Designing an antibody Fv against an AfsR/SARP family regulator

The target is an AfsR/SARP family transcriptional regulator from Actinomycetes, possibly a single domain of it: MRFGVLGPLGVWTAEGEPVAVPEAKVRALLAVLLAHDGPVPTDRLVDDLWGAEPPGNPTNTVQTKVSQLRRAIGRELVTRGPAGYALAADADAVDAHRFRRLVAQARATG

The starting Fv, numbered sequentially along each chain, with H: marking heavy-chain residues, L: light-chain residues and no prefix the target's: VH: QVQLQESGPGLVKPSQTLSLTCSFSGFSHSFSGQAIGWIRQPSGKGLEWLAHIWGDDEKFYNPSLKSRLTISKDTSKNQVSLKITSVTAADTAVYFCARIPIGTGGFGDWGQGTLVTVSS VL: DIQMTQSTSSLSASVGDRVTITCRASQDIDNQLSWYQQKPGKAVKLLIYYASNLHSGVPSRFSGSGSGTDYTLTISSLQQEDFATYFCLQSVNDLDTFGQGTKLEIK

Backbone model:
């Protein structure tokens, strides 16, 4: 999977075919995970996704959105641990991270 | 080409264990990020989901049947198996295996089904 | 357990008709719904996933809509090959439930 965050949020297979992430909160969840280096605690995800208007059962709602995301992009790409949820994407699979690395390499050479 | 093919005994006596095998091809042996599951249909009736197994070996079962069901995979043989214990005439149905590919959220590829009859 | 109800078990229509098939969940399923087509002697086909996304290779006359508990499959101009039984499936938390099916018959 490849991810684009430098423009509108985009998801593609390794072969370049677009991947639908069908629901707005699920897309927002993906964007939050892409913006963080490492796990994001559930309470942070609730704040990031709903702000001052949390859902009635926030932990269950996050779990539902994670389940939807895992089916959309691949179950193994969204991990859960004691510190929260993380995207297990290669650094080069995310356009913003790849762009920053390429700029750093170009400056180091010259 | 994605292909799934069910294999079963055809006829099973009441109280025995029904064993079904889904052989698959056209996608990864480990089916990482994907699932394979079982759905059945009694004659003239609707579809009933039984179980599915993800490539990471996480398993989910229909709660009303869970005590009688066991799903497993053998990635070396490209097979997913289902066992149903203590069968009765109510277990007579066509049994389908089906795949949940990445990106769909649903059963995107189905086998043709295999008929199993429970009869004394 | 989430129950899915397709209130219409069979529906008669003519080629060219606009057809609507409905499915209701016993609780909010947050668009975790898919639609399937079954014909005798044929493999079951996925038509729609996540309530409204058209599966690859499915004709554009098929569409899905709805949210919360109420979902609809629409065929905009019925073709001869569309006479089949249609099932909805909810998939909340990997615990799937089919509706009982709606058989679409020639009028």
């Amino acid at each position: 999977m490849r991810f684009g965050v430098l423009g509108p949020l985009g998801v593609w297979t390794a072969e370049g075919e677009p991947v639908a992430v069908p629901e707005a909160k699920v897309r927002a969840l993906l964007a939050v995970l892409l913006a963080h280096d490492g796990p994001v605690p559930t309470d942070r995800l609730v704040d990031d996704l709903w702000g001052a208007e949390p859902p009635g059962n926030p932990t269950n709602t996050v779990q539902t959105k994670v389940s939807q995301l895992r089916r959309a992009i691949g179950r193994e790409l969204v991990t859960r641990g004691p510190a929260g949820y993380a995207l297990a994407a290669d650094a080069d699979a995310v356009d913003a991270h790849r762009f920053r690395r390429l700029v750093a390499q170009a400056r180091a050479t010259g | 080409q994605v292909q799934l093919q069910e294999s079963g005994p055809g006829l099973v006596k009441p109280s025995q264990t029904l064993s079904l095998t889904c052989s698959f091809s056209g996608f990864s042996h480990s089916f990482s990020g994907q699932a394979i599951g079982w759905i059945r249909q009694p004659s003239g009736k609707g579809l009933e989901w039984l179980a599915h197994i993800w490539g990471d070996d996480e398993k989910f079962y229909n709660p009303s049947l869970k005590s009688r069901l066991t799903i497993s995979k053998d990635t070396s043989k490209n097979q997913v198996s289902l066992k149903i214990t203590s069968v009765t005439a109510a277990d007579t149905a066509v049994y389908f295996c089906a795949r949940i590919p990445i990106g769909t959220g649903g059963f995107g590829d189905w086998g043709q089904g295999t008929l199993v009859t429970v009869s004394s | 357990d989430i129950q899915m109800t397709q209130s219409t078990s069979s529906l008669s229509a003519s080629v060219g008709d606009r057809v609507t098939i409905t499915c209701r969940a016993s609780q909010d399923i947050d668009n975790q719904l898919s639609w399937y087509q079954q014909k005798p002697g044929k493999a079951v086909k996925l038509l729609i996933y996540y309530a409204s996304n058209l599966h690859s290779g499915v004709p554009s006359r098929f569409s899905g809509s709805g949210s919360g508990t109420d979902y609809t499959l629409t065929i905009s101009s019925l073709q001869q090959e569309d006479f089949a039984t249609y099932f909805c499936l909810q998939s909340v938390n990997d615990l799937d439930t089919f509706g009982q099916g709606t058989k679409l018959e020639i009028k």

All structures and binding effects described here are computed estimates that have not been tested by experiment.

What does glutamate in place of H:Thr104, in CDR-H3, do? Predicted affinity decreases sharply. The threonine only grazes the target's Arg71, and although a glutamate might seem a natural partner for arginine, the variant cannot be modeled in a reliable pose. The position may lack room for a longer, charged side chain. The starting Fv remains the working design.

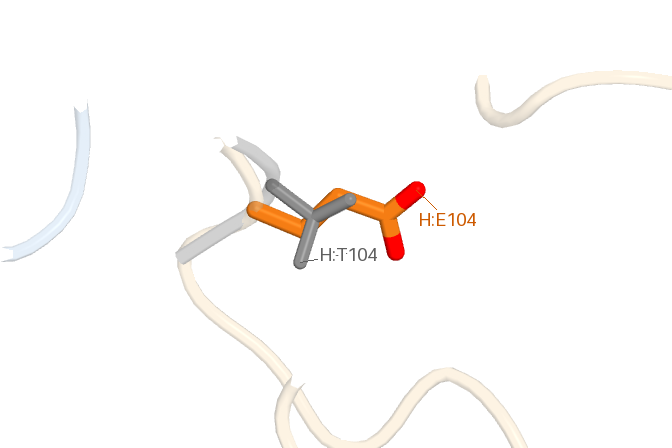
Glutamate in place of H:Thr104, with the old side chain gray, the new one orange and no target residue (blue in these close-ups) near enough to be drawn. These views use one predicted model apiece and draw its polar contacts as dashes; the text goes by what most predictions agree on, which may be fewer bonds.

How does aspartate in place of the neighboring H:Gly105 fare? Predicted affinity is essentially unchanged. The glycine's backbone hydrogen bond to Arg71 gives way to a salt bridge with the same residue. One polar contact seems to be worth about as much as the other, and glycine stays.

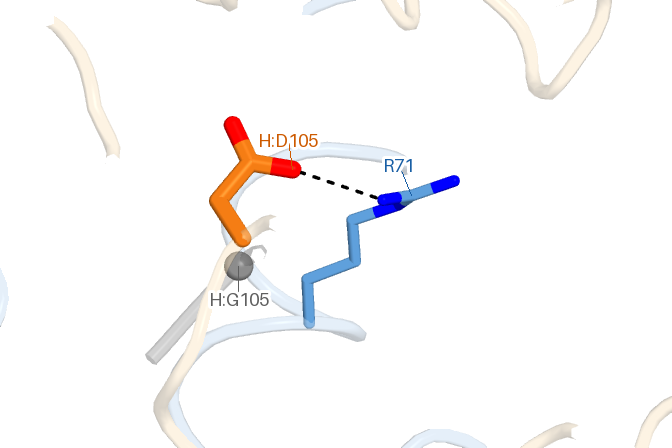
Aspartate in place of H:Gly105, with the target's Arg71.

And tyrosine in place of H:Gly105? This variant is predicted to bind about as well as the working design. The ring rests against Pro22, Gln68, Arg71 and Ala72, and the tyrosine hydrogen-bonds to the Gln68 backbone, but the glycine's bond to Arg71 is gone. Touching more of the target brings no net benefit, so the mutation is not kept.

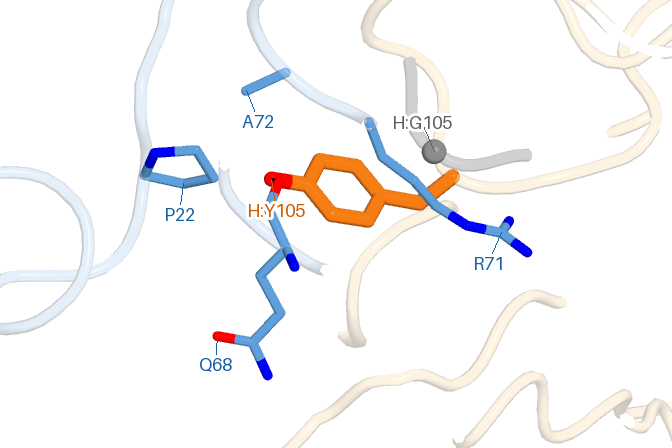
Tyrosine in place of H:Gly105, with the target's Pro22, Gln68, Arg71 and Ala72.

What happens with proline in place of H:Ile102 together with histidine in place of L:Asn93, in CDR-L3? The pair is predicted to destabilize the complex severely. The isoleucine lies against Ile73 and Gly74, while the asparagine just brushes Thr64. With both replaced, no trustworthy pose emerges. Proline could distort CDR-H3, but the two mutations' effects cannot be separated, and both are dropped.

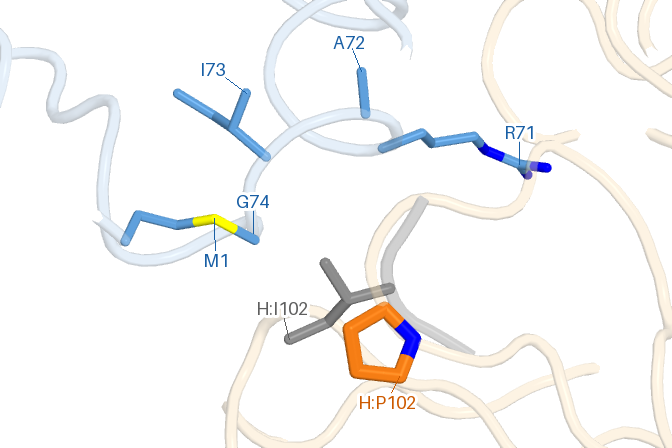
Proline in place of H:Ile102, overlaid on the earlier pose, with the target's Met1 and Arg71 through Gly74.

What about two mutations in CDR-L1, serine in place of L:Asp30 and asparagine in place of L:Gln32? Predicted affinity increases. The aspartate forms a salt bridge with Lys65 but also sits near the like-charged Glu23, whereas the neutral serine gives up the bridge and settles against Glu23. The shorter asparagine keeps the glutamine's contact with Gln68 and adds a hydrogen bond to it. Elsewhere, H:Glu58 packs against Arg75 and L:Asp96 gains a salt bridge with Arg71. Relieved repulsion and the new bonds may all contribute, so neither mutation takes sole credit. This variant becomes the working design.

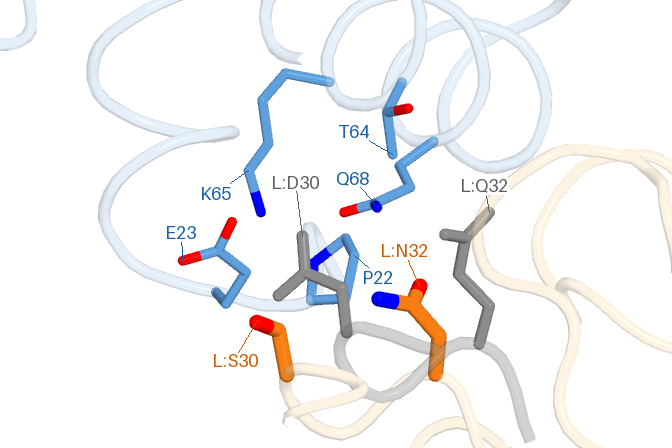
Serine in place of L:Asp30 and asparagine in place of L:Gln32, with the target's Pro22, Glu23, Thr64, Lys65 and Gln68.

How does the complex respond to leucine in place of the new L:Asn32? It is predicted to be far less stable. Leucine contacts Ser67 and Gln68, but its side chain cannot hydrogen-bond. The interface also shifts: L:Ser30 leaves Glu23 and H:Glu58 loses its packing on Arg75, while H:Asp56 picks up Glu76 and H:Phe60 meets Arg75. Since the two residues are similar in size, asparagine's polar amide is probably what matters, and it is retained.

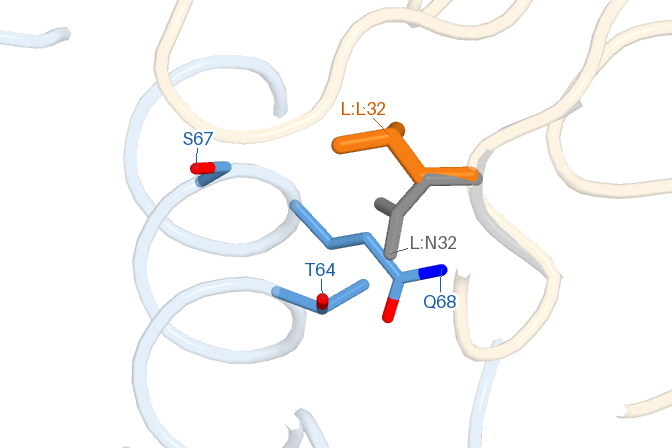
Leucine in place of L:Asn32, with the earlier binder overlaid on the new pose and the target's Thr64, Ser67 and Gln68.

What does tyrosine in place of H:Gly105 do alongside the altered CDR-L1? This time the variant is predicted to bind worse. Tyrosine makes the same contacts as before, again at the cost of the backbone bond to Arg71. L:Tyr50 gains a hydrogen bond to Glu23 and H:Asp56 touches Glu76, but L:Ser30 loses its contact with Glu23. The ring may fit less easily with the new light chain, which suggests that a mutation's effect depends on its background. Glycine stays.

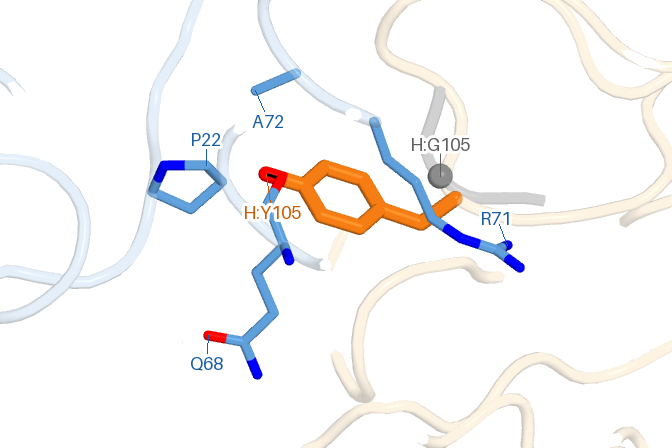
Tyrosine in place of H:Gly105 in the updated design, with the target's Pro22, Gln68, Arg71 and Ala72.

What follows from proline in place of H:Ser32, in CDR-H1? Predicted affinity decreases, and the mutation is set aside. Both residues make only glancing contact with Glu76, so the contacts do not explain the loss. Proline may constrain the loop next to H:Gly33, whose backbone hydrogen-bonds to Glu76.

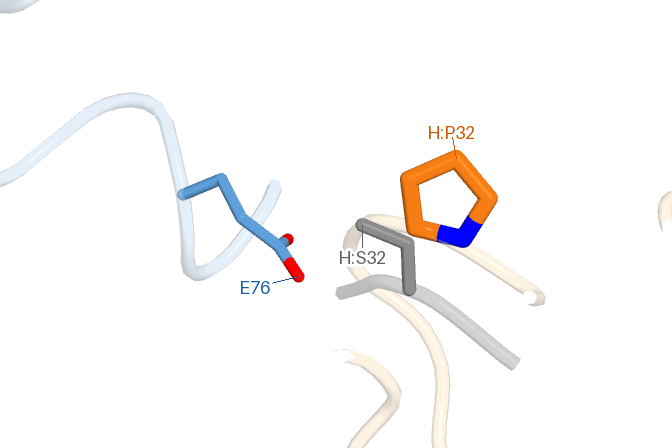
Proline in place of H:Ser32, with the target's Glu76.

How does tryptophan in place of H:Asp56, in CDR-H2, fare? The variant is predicted to bind much worse and is discarded. The aspartate lies against Arg75 and forms a salt bridge with it, while the tryptophan variant yields no dependable pose. Lost charge pairing, added bulk or both could be responsible.

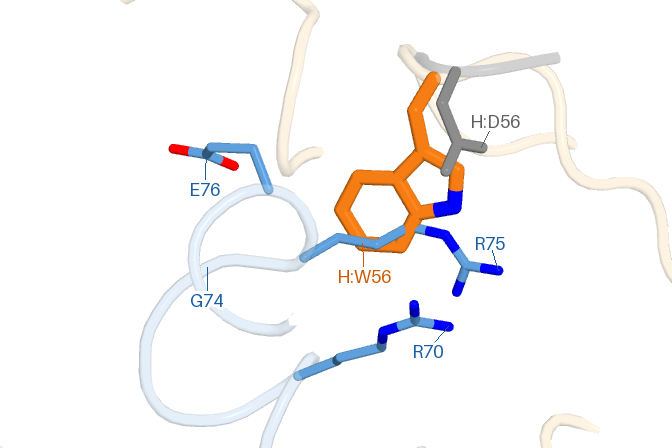
Tryptophan in place of H:Asp56, overlaid on the earlier pose, with the target's Arg70, Gly74, Arg75 and Glu76.

What is the effect of threonine in place of L:Asn93? It is predicted to stabilize the complex. Asparagine only skims Thr64 and Ser67, whereas threonine packs against Thr64 and its backbone hydrogen-bonds to Arg71. The compact, branched side chain may both fit the helix surface and hold the loop in a useful shape. The threonine joins the working design.

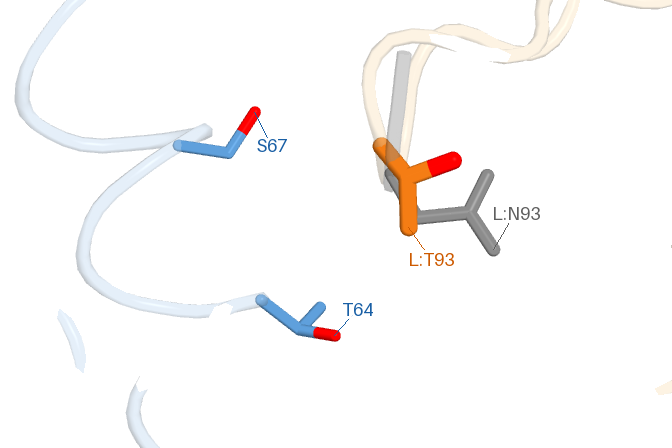
Threonine in place of L:Asn93, with the target's Thr64 and Ser67.

What about serine in place of H:Ile102? Predicted affinity decreases steeply. Isoleucine covers Ile73 and Gly74 at the end of a target helix, but the small, polar serine keeps no lasting contact with the target. Extra packing of H:Asp56 on Arg75 does not compensate. This patch appears to need a sizable hydrophobic partner, so isoleucine stays.

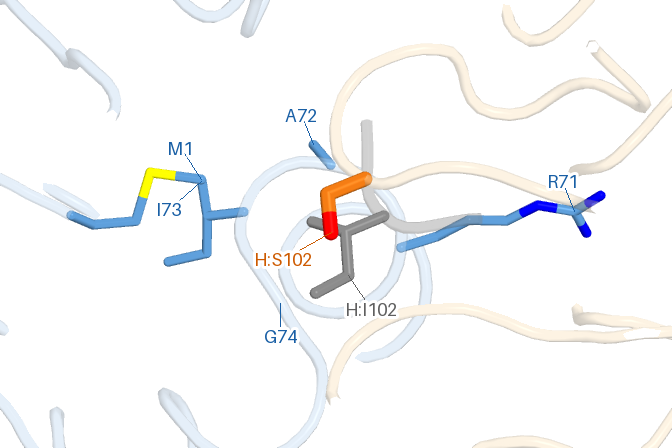
Serine in place of H:Ile102, with the target's Met1 and Arg71 through Gly74.

What do arginine in place of H:Gly103 and alanine in place of L:Ser91 do together? The variant is predicted to bind far worse. Arginine preserves the glycine's backbone-to-backbone hydrogen bond with Arg71 and reaches Met1, Val19, Ala72 and Ile73, while alanine, like serine, hardly meets Arg71. L:Tyr50 gains a bond to the Arg71 backbone and H:Asp56 packs on Arg75, but H:Ile102 loses both its partners and L:Thr93 loses its bond to Arg71. The long arginine may displace its neighbor, though the alanine could share the blame. Neither is kept.

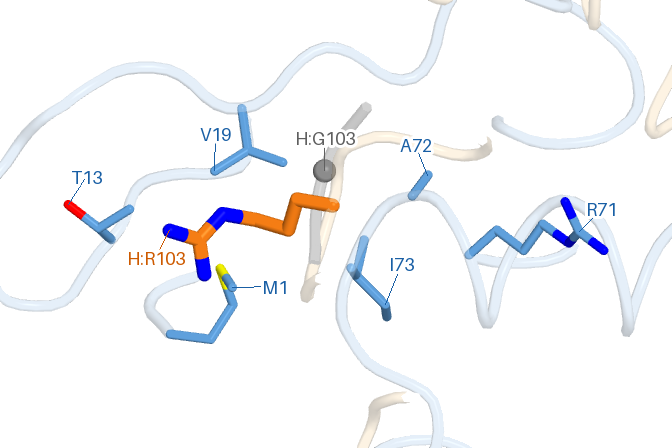
Arginine in place of H:Gly103, with the target's Met1, Thr13, Val19, Arg71, Ala72 and Ile73.

How does tyrosine in place of L:Asp96, in CDR-L3, affect the complex? It is predicted to destabilize it. The salt bridge with Arg71 is reduced to a faint contact. The backbones of L:Ser91 and L:Val92 bond to Arg71 instead, and L:Tyr50 reaches Ala20, but the links from H:Gly105 to Arg71, L:Asn32 to Gln68 and L:Asp94 to Arg75 disappear. The acid probably helps organize the interface around Arg71, and it is retained.

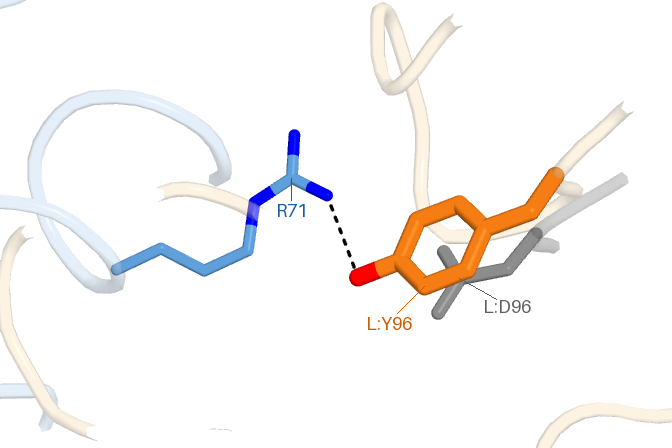
Tyrosine in place of L:Asp96, with the target's Arg71.

What happens with valine in place of H:Gly103? Predicted affinity decreases greatly. Valine touches Val19, but the backbone bond with Arg71 is lost, as is the hydrogen bond from L:Asn32 to Gln68. Taken with the arginine variant, this suggests that the loop needs glycine's small size or flexibility here. The working design is unchanged.

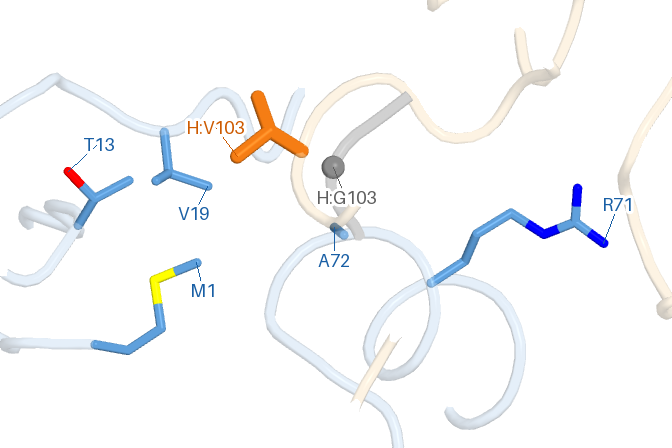
Valine in place of H:Gly103, with the target's Met1, Thr13, Val19, Arg71 and Ala72.

And glutamate in place of H:Ile102? This mutation is predicted to destabilize the complex strongly and is dropped. The packing on Ile73 and Gly74 gives way to a model with no credible pose. A charge is probably costly on this nonpolar patch, consistent with the serine result.

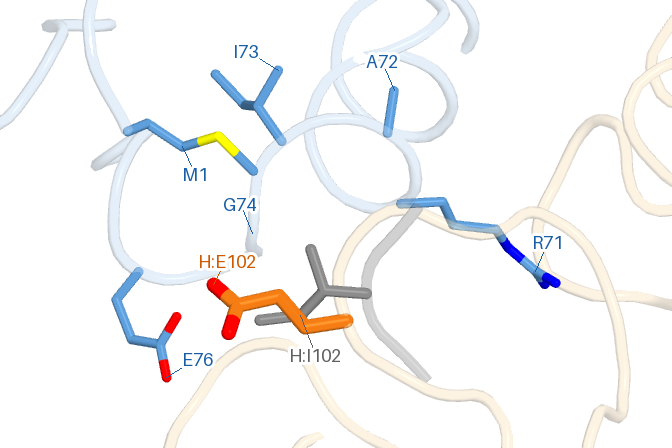
Glutamate in place of H:Ile102, overlaid on the earlier pose, with the target's Met1, Arg71 through Gly74 and Glu76.

What does alanine in place of L:Val92, in CDR-L3, do? The variant is predicted to bind better and becomes the working design. Both residues hydrogen-bond to Gln68 through the backbone, so the differences lie elsewhere. H:His52 gains a hydrogen bond to Arg71 and L:Ser91 packs against it, while L:Asp94 gives up its salt bridges with Arg71 and Arg75. The smaller side chain may let the loop settle more comfortably around Arg71.

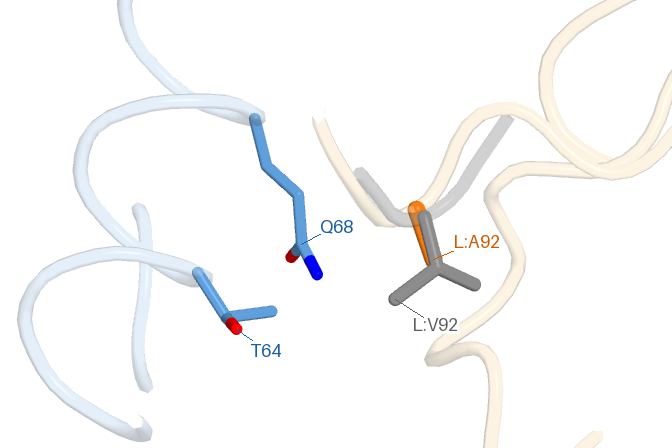
Alanine in place of L:Val92, with the target's Thr64 and Gln68.

This is the best design overall, with a confidently modeled interface and a predicted affinity far above that of the start. It carries L:Ser30, L:Asn32, L:Ala92 and L:Thr93, and its heavy chain is unchanged: VH: QVQLQESGPGLVKPSQTLSLTCSFSGFSHSFSGQAIGWIRQPSGKGLEWLAHIWGDDEKFYNPSLKSRLTISKDTSKNQVSLKITSVTAADTAVYFCARIPIGTGGFGDWGQGTLVTVSS VL: DIQMTQSTSSLSASVGDRVTITCRASQDISNNLSWYQQKPGKAVKLLIYYASNLHSGVPSRFSGSGSGTDYTLTISSLQQEDFATYFCLQSATDLDTFGQGTKLEIK

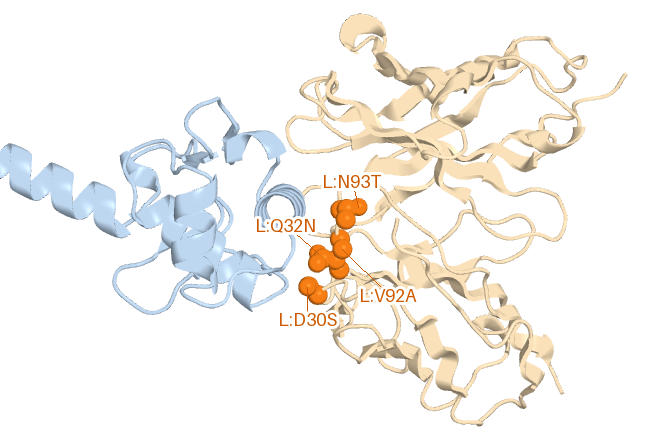
The final complex, with the target pale blue, the binder pale orange and the side chains that differ from the start as orange spheres.

The predictions favor a binder centered on the target's Arg71. This residue takes a salt bridge from L:Asp96, hydrogen bonds from H:His52 and the backbones of H:Gly103, H:Gly105 and L:Thr93, and packing from H:Trp54 and L:Ser91. Arg75 is served by the H:Trp54 ring and by acids at H:56 and H:58, while Ile73 and Gly74 call for a hydrophobic side chain such as H:Ile102. Along Thr64, Lys65 and Gln68, the models prefer compact residues: neutral serine at L:30 near Glu23, a hydrogen-bonding asparagine at L:32, alanine at L:92 and threonine at L:93. H:Gly33 at Glu76 and L:Tyr50 at Pro22 hold the edges.

The predictions argue against polar or charged residues at H:102, replacing the glycine at H:103, glutamate at H:104, leucine at L:32, proline at H:32, and aromatic rings in place of the acids at H:56 and L:96. Added bulk at H:105 is neutral at best. Throughout, they favor a close fit that preserves the hydrogen bonds around Arg71 and Gln68 over larger side chains that simply touch more of the target.